Target, a bacterial DUF4258 domain-containing protein: MEREEQMELYKSEEVTRLLESMNIHDEELTEVILHGEATGQKFYHPETEKYLAYKRLGQATYYVLYSVKESQYIVDSAYWHKSELS

Starting binder, a 91-residue minibinder: SSEEEELKKELGEEGYEILGMVEVEDDDDEDKAVVFLFARDKKGRNVIRAFRDKKKRKIARRLFELSPNAPVPEIFKNMPASIFKSIVDNQ

The two are predicted to dock like this:
């Protein structure tokens, strides 16, 4: 069984319930964080060392607030809204 | 003023490009309001700076108002206060 390099996400129970209520799954989280890391489409807050990454996924724009500790991505929050079309 | 000079120092001195601003208010406590500046530092990194002090909040608002117009991404318009609170919660 081969092991692929994959982003490790950590979510507390509280964050997990929050994201489930918004129908935000690990697939969206991973895609947004990886996009932010690859393109620089993220903002960094030095005092708390948190990142806010964002990406348009289909008709919605997703936002993920996370921090990085060792090799783990700790998700603090996320949100999405319908992207403007016109 | 010395407050404006101090704030410019906190923003990494010359070269900061201000991209947007959001103020998150607290309905019950003016002293808990926070002004967030979205900026690009001189290394080209996108950063969020948060200002809680009343004088610094006023100066940050003024610095944003005096900045060249830049397209404000929808990210600033549509994000809820809960995300902004989470940005600053863990120190």
């Amino acid at each position: 069984m081969e092991r692929e390099e994959q982003m490790e996400l950590y979510k507390s129970e509280e964050v997990t319930r929050l994201l489930e209520s918004m129908n935000i799954h690990d697939e969206e989280l991973t895609e947004v964080i990886l996009h932010g890391e690859a393109t620089g489409q993220k903002f960094y807050h030095p005092e708390t060392e948190k990142y806010l990454a964002y990406k348009r996924l289909g008709q919605a724009t997703y936002y993920v607030l996370y921090s990085v500790k060792e090799s783990q991505y700790i998700v603090d929050s996320a949100y999405w809204h319908k992207s403007e079309l016109s | 003023s010395s407050e404006e000079e101090e704030l410019k120092k906190e923003l990494g001195e010359e070269g900061y490009e201000i991209l947007g601003m959001v103020e998150v208010e607290d309905d019950d406590d003016e002293d808990k309001a926070v002004v967030f500046l979205f900026a690009r530092d001189k290394k080209g990194r996108n950063v969020i700076r948060a200002f809680r002090d009343k004088k610094k909040r006023k100066i940050a608002r003024r610095l944003f108002e005096l900045s060249p117009n830049a397209p404000v991404p929808e990210i600033f318009k549509n994000m809820p206060a809960s995300i902004f609170k989470s940005i600053v919660d863990n120190q």

The site lies mostly on the target's strands, which present Phe43, Tyr44, His45, Lys50, Leu52, Tyr54, Tyr63, Leu65 and Tyr79, with nearby loop residues such as Pro46 and Thr48. All structures and outcomes here are computed, not measured, so real binding may differ.

Each variant carries one substitution in the binder and is compared with the parent sequence, the best design up to that point.

## Variant 1: position 48

Problem: What happens on changing isoleucine 48 to leucine in the binder's third strand?

Solution: Predicted affinity falls sharply. Ile48 packs against the target's Phe43 and Leu52, and its backbone hydrogen-bonds to Tyr44 and His45. With leucine, no reliable complex is modelled. Both side chains are hydrophobic, so shape may matter: isoleucine branches at the beta carbon, which suits strands, while leucine branches farther out.

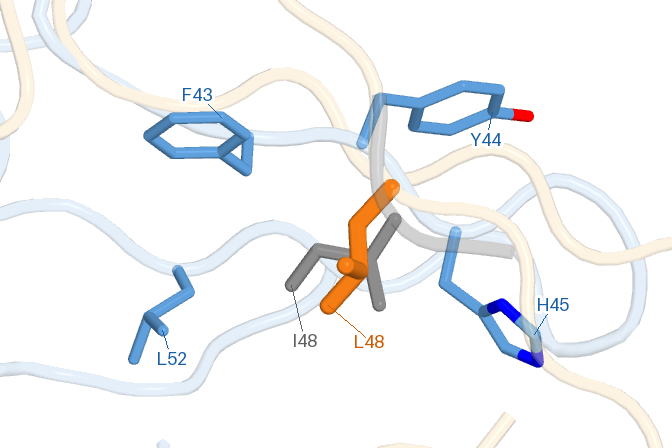
Isoleucine 48 (gray) to leucine (orange), overlaid on the parent's pose, with target Phe43, Tyr44, His45 and Leu52 in blue. The close-ups each come from a single predicted structure, whose polar contacts are dashed; some don't hold up in repeat predictions, and the text doesn't count them.

## Variant 2: position 86

Problem: How does serine 86 to isoleucine, in the third helix, fare?

Solution: It ranks far worse. Ile86 packs against target Leu65 but gives up serine's backbone hydrogen bond to target Lys50, and neighboring Ile87 loses its bond to target Thr48. The added bulk probably displaces this end of the helix.

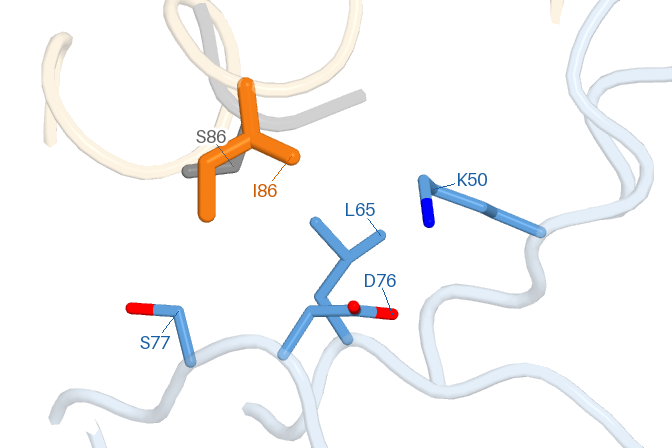
Serine 86 to isoleucine, near target Lys50, Leu65, Asp76 and Ser77.

## Variant 3: position 50

Problem: What follows from alanine 50 to serine in the third strand?

Solution: Predicted affinity increases. Alanine only grazes target His45, whereas serine packs against it and forms a hydrogen bond. Binder Ile48 meanwhile trades its backbone bond to His45 for packing. A small hydroxyl seems a good partner for the polar histidine ring. This variant becomes the parent sequence.

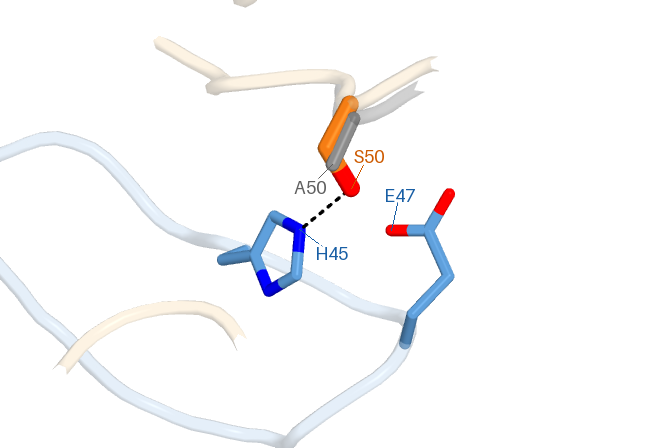
Alanine 50 to serine, beside target His45 and Glu47.

## Variant 4: position 47

Problem: What is the effect of valine 47 to proline in the same strand?

Solution: The calculation strongly disfavors it. Valine's slight contact with target Phe43 and Tyr44 disappears, and the binder adopts a different pose. Proline lacks an amide hydrogen and constrains the backbone, so it likely distorts the strand between binder Asn46 and Ile48, which both pair with target Tyr44.

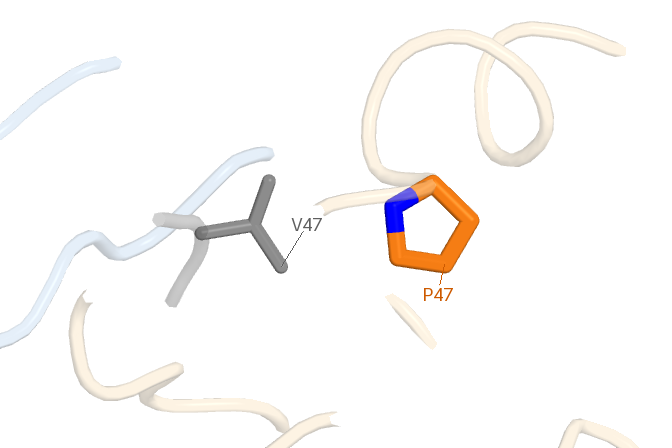
Valine 47 to proline, with the parent overlaid on the new pose.

## Variant 5: position 86

Problem: How does serine 86 to alanine compare with the parent sequence?

Solution: Predicted affinity is essentially unchanged, and serine stays. Alanine keeps the backbone hydrogen bond to target Lys50. Taken with the isoleucine result, this suggests that small size matters here more than the hydroxyl.

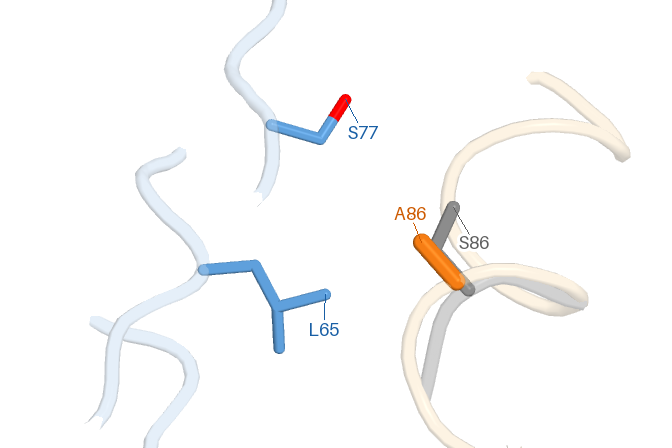
Serine 86 to alanine, near target Leu65 and Ser77.

## Variant 6: position 81

Problem: What does alanine 81 to lysine do in the third helix?

Solution: It ranks about level and is not kept. Neither residue has a lasting contact with the target, so the new charge presumably faces solvent.

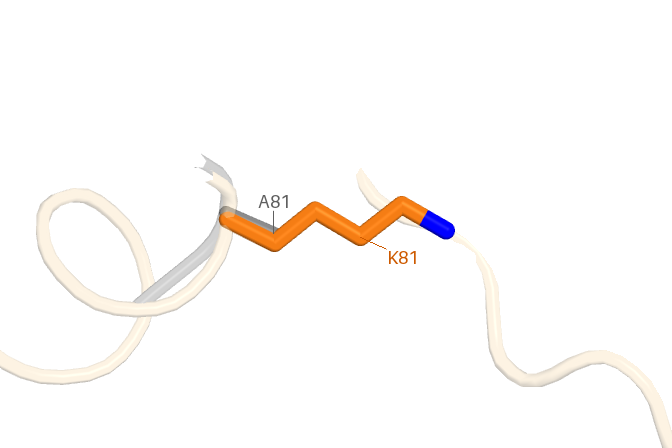
Alanine 81 to lysine, with no target residue nearby.

## Variant 7: position 50

Problem: What happens with serine 50 to arginine?

Solution: This is predicted to impair binding severely. Arginine still packs against target His45, but the hydrogen bond is gone. Binder Arg49 loses its packing with target Pro46 and its salt bridge to Glu47, and binder Ile48 leaves target Leu52. The long, charged side chain probably crowds the strand, and extra packing by binder Ile87 does not compensate.

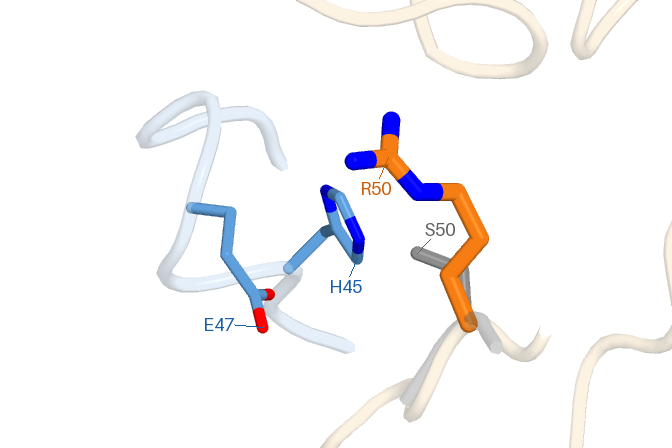
Serine 50 to arginine, beside target His45 and Glu47.

## Variant 8: position 89

Problem: How does aspartate 89 to serine, late in the third helix, fare?

Solution: The ranking hardly moves, so aspartate remains. Both residues hydrogen-bond to target Lys50 through the backbone, which may explain why removing a negative charge near a lysine matters so little.

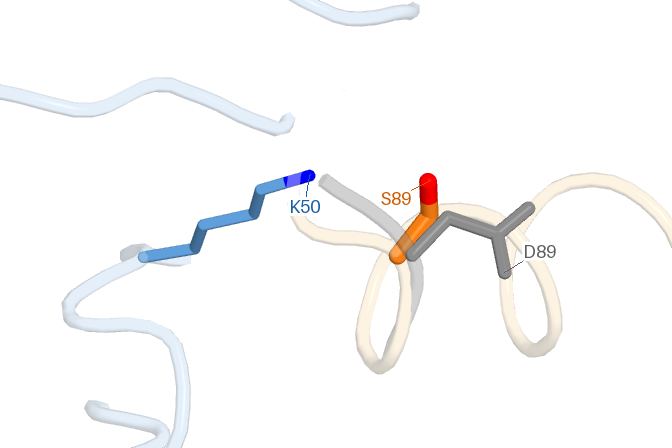
Aspartate 89 to serine, beside target Lys50.

## Variant 9: position 48

Problem: What follows from isoleucine 48 to valine?

Solution: Predicted affinity holds steady, and isoleucine is retained. Valine no longer reaches target Leu52, but it still packs against Phe43 and His45 and pairs with the Tyr44 backbone. Elsewhere, binder Glu74 gains contact with target Glu84. Valine shares the beta branch that leucine lacks, supporting the idea that shape matters more than length.

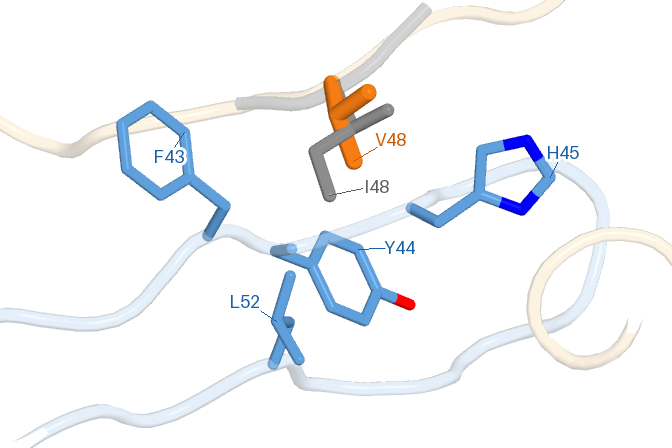
Isoleucine 48 to valine, among target Phe43, Tyr44, His45 and Leu52.

## Variant 10: position 13

Problem: What is the effect of glutamate 13 to leucine in a binder loop?

Solution: The calculation favors it, making this the new parent sequence. Neither residue makes a stable contact with the target, so the contacts do not explain the gain. An effect on the binder's own fold is possible but unproven.

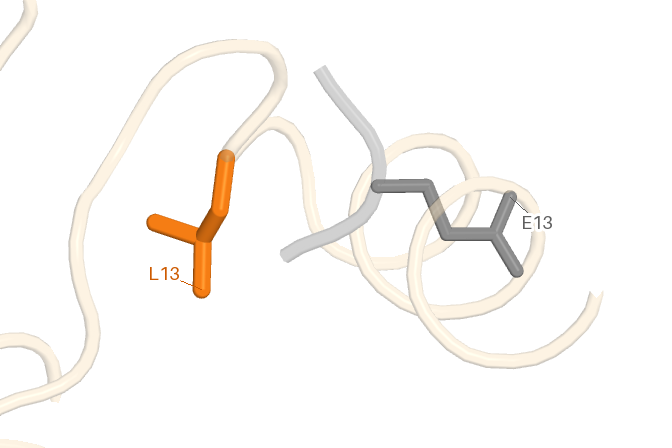
Glutamate 13 to leucine, with the parent overlaid on the new pose.

## Variant 11: position 86

Problem: How does serine 86 to alanine fare now that Leu13 is present?

Solution: Again the ranking is about the same, and serine stays. The backbone hydrogen bond to target Lys50 persists, so either small residue appears to fit in both backgrounds.

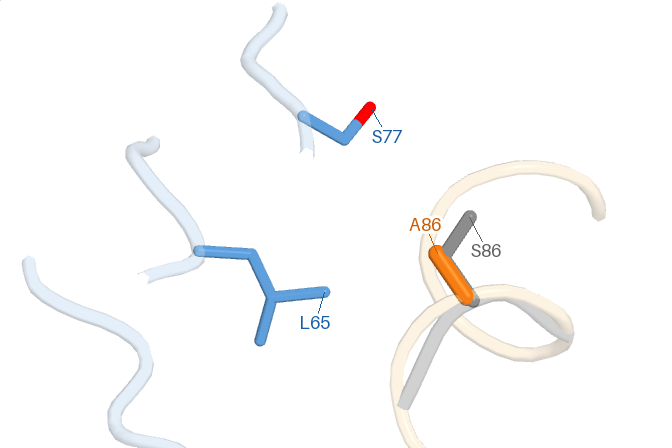
Serine 86 to alanine, near target Leu65 and Ser77.

## Variant 12: position 71

Problem: What does proline 71 to glycine do in the loop before the third helix?

Solution: Predicted affinity barely shifts, and proline remains. Neither residue engages the target, and the loop seems to tolerate glycine's greater flexibility.

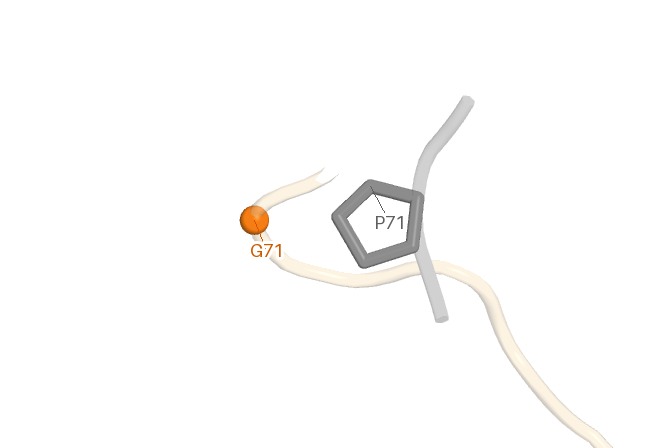
Proline 71 to glycine, with the parent overlaid on the new pose.

## Variant 13: position 73

Problem: What happens with proline 73 to alanine in the same loop?

Solution: It ranks alongside the parent sequence and is set aside. Neither residue holds a contact with the target. Binder Phe76 gains packing with target Tyr63 while binder Ile83 loses it with target Ala78, shifts that may roughly cancel.

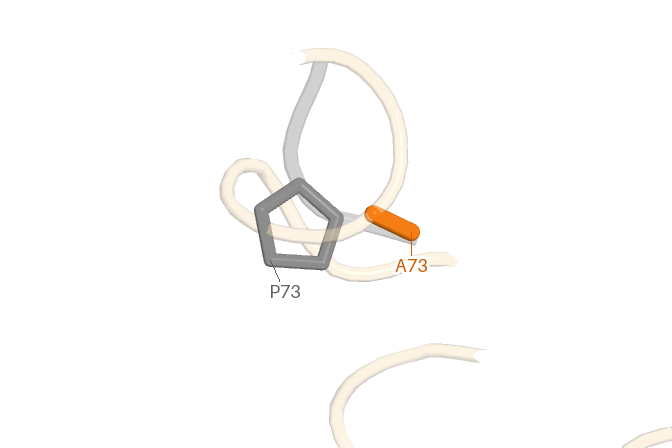
Proline 73 to alanine, with no target residue nearby.

## Variant 14: position 19

Problem: How does leucine 19 to valine, in the first strand, fare?

Solution: Predicted affinity decreases. Leucine packs against target Phe43, while the shorter valine scarcely reaches it. A new hydrogen bond from binder Asn46 to the target's Lys42 backbone does not make up the loss. This position seems to need enough length to cover the aromatic ring.

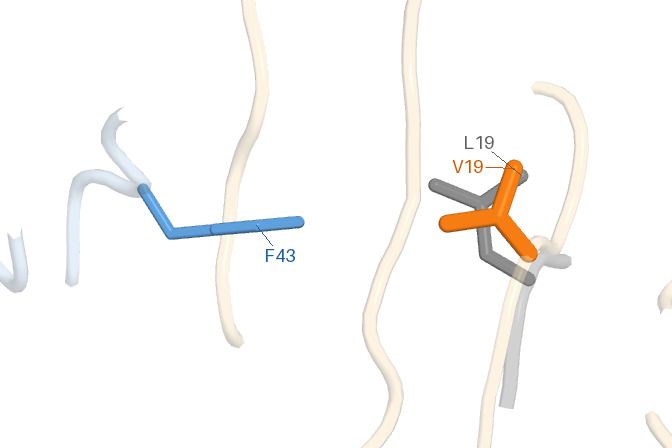
Leucine 19 to valine, beside target Phe43.

## Variant 15: position 48

Problem: What follows from isoleucine 48 to aspartate?

Solution: It ranks much worse. Aspartate keeps the backbone pairing with target Tyr44 and contact with His45, but loses Phe43 and Leu52. The binder's third helix gains some packing yet loses its hydrogen bonds to target Lys50 and Thr48. A charged group with no beta branch likely suits this hydrophobic patch poorly.

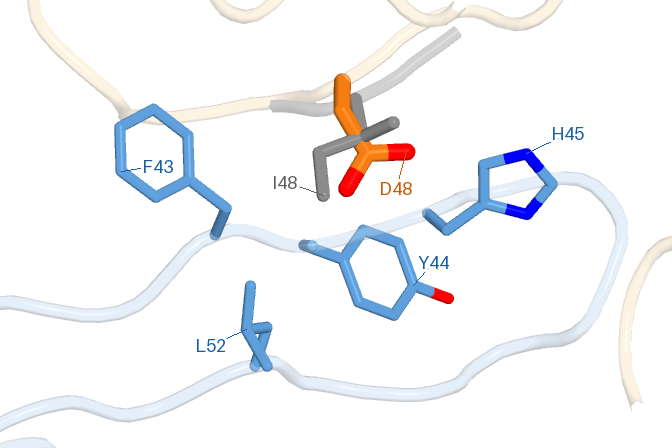
Isoleucine 48 to aspartate, among target Phe43, Tyr44, His45 and Leu52.

## Variant 16: position 33

Problem: What is the effect of alanine 33 to serine in a binder loop?

Solution: The calculation shows no real preference, so alanine stays. Neither residue settles against the target, and the hydroxyl gains no partner there.

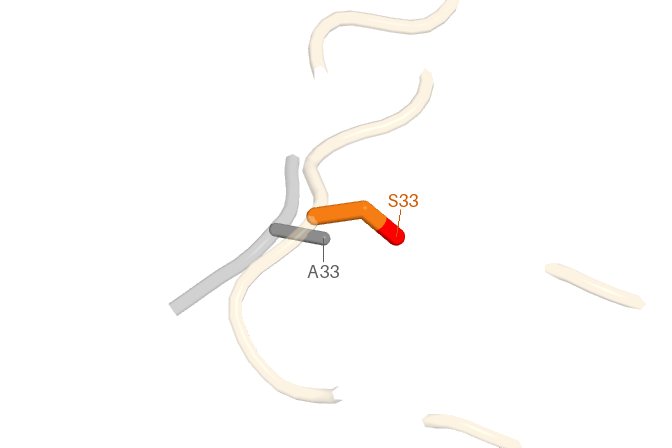
Alanine 33 to serine, with no target residue nearby.

## Variant 17: position 76

Problem: What does phenylalanine 76 to leucine do in the loop before the third helix?

Solution: Predicted affinity stays about the same, and phenylalanine is retained. Phe76 packs against target Phe43, whereas leucine has no lasting target contact. Binder Leu19, Phe38 and Ile48 also cover that ring, which may make this contact dispensable.

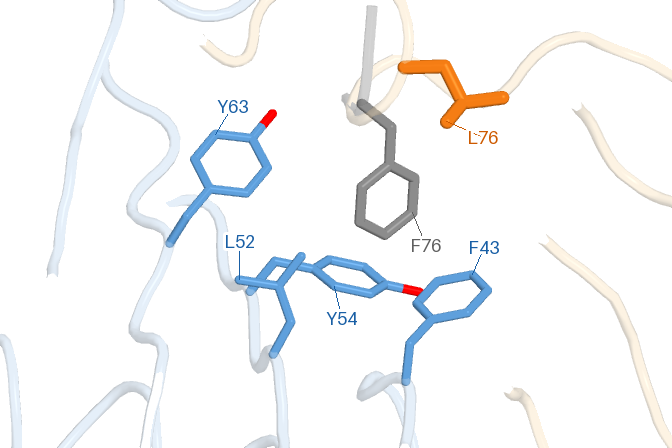
Phenylalanine 76 to leucine, near target Phe43, Leu52, Tyr54 and Tyr63.

## Variant 18: position 59

Problem: How does isoleucine 59 to lysine, in the second helix, fare?

Solution: The ranking is little changed, and isoleucine remains. Neither residue contacts the target consistently, so the position is probably exposed enough to accept a charge.

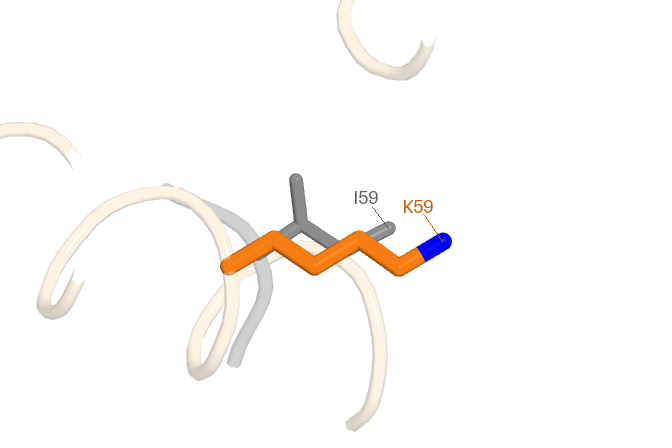
Isoleucine 59 to lysine, with no target residue nearby.

## The resulting design

The best design carries alanine 50 to serine and glutamate 13 to leucine. It ranks better than the starting binder, and its interface is predicted with confidence.

Final sequence: SSEEEELKKELGLEGYEILGMVEVEDDDDEDKAVVFLFARDKKGRNVIRSFRDKKKRKIARRLFELSPNAPVPEIFKNMPASIFKSIVDNQ

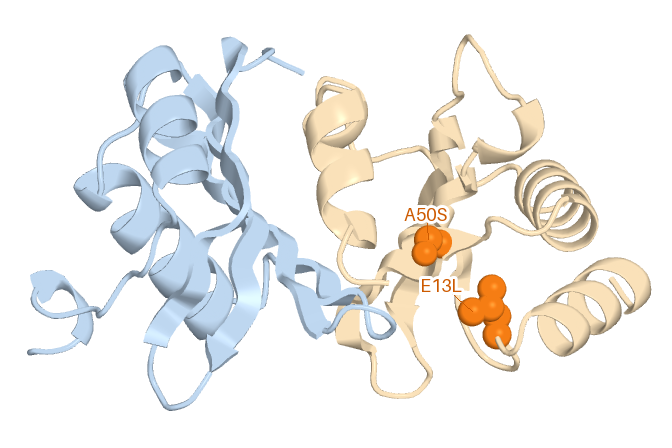
The final complex, with the target pale blue, the binder pale orange and the substituted side chains as orange spheres.

## What this target wants

The predictions favor a binder strand that pairs with target Tyr44 through Asn46 and Ile48, with no proline between them. Binder position 48 does best with a beta-branched hydrophobic residue, isoleucine or valine, while leucine and aspartate are strongly disfavored. At position 50, serine supplies a hydrogen bond to target His45 and outranks both alanine and arginine.

Target Phe43 anchors a hydrophobic cluster of binder Leu19, Phe38, Ile48 and Phe76. The calculation prefers leucine's reach to valine's at position 19, but tolerates losing the Phe76 contact.

In the model, binder Ile75 and Met79 cover target Tyr54, Tyr63 and Leu52, Pro80 and Ile83 meet target Tyr79, and Ile87 meets target His45 and Leu65, though no variant tests these positions. Binder position 86 is best kept small, as serine or alanine, preserving the backbone bond to target Lys50. Away from the interface, most substitutions tried are neutral, and Leu13 is favored for reasons the contacts do not reveal.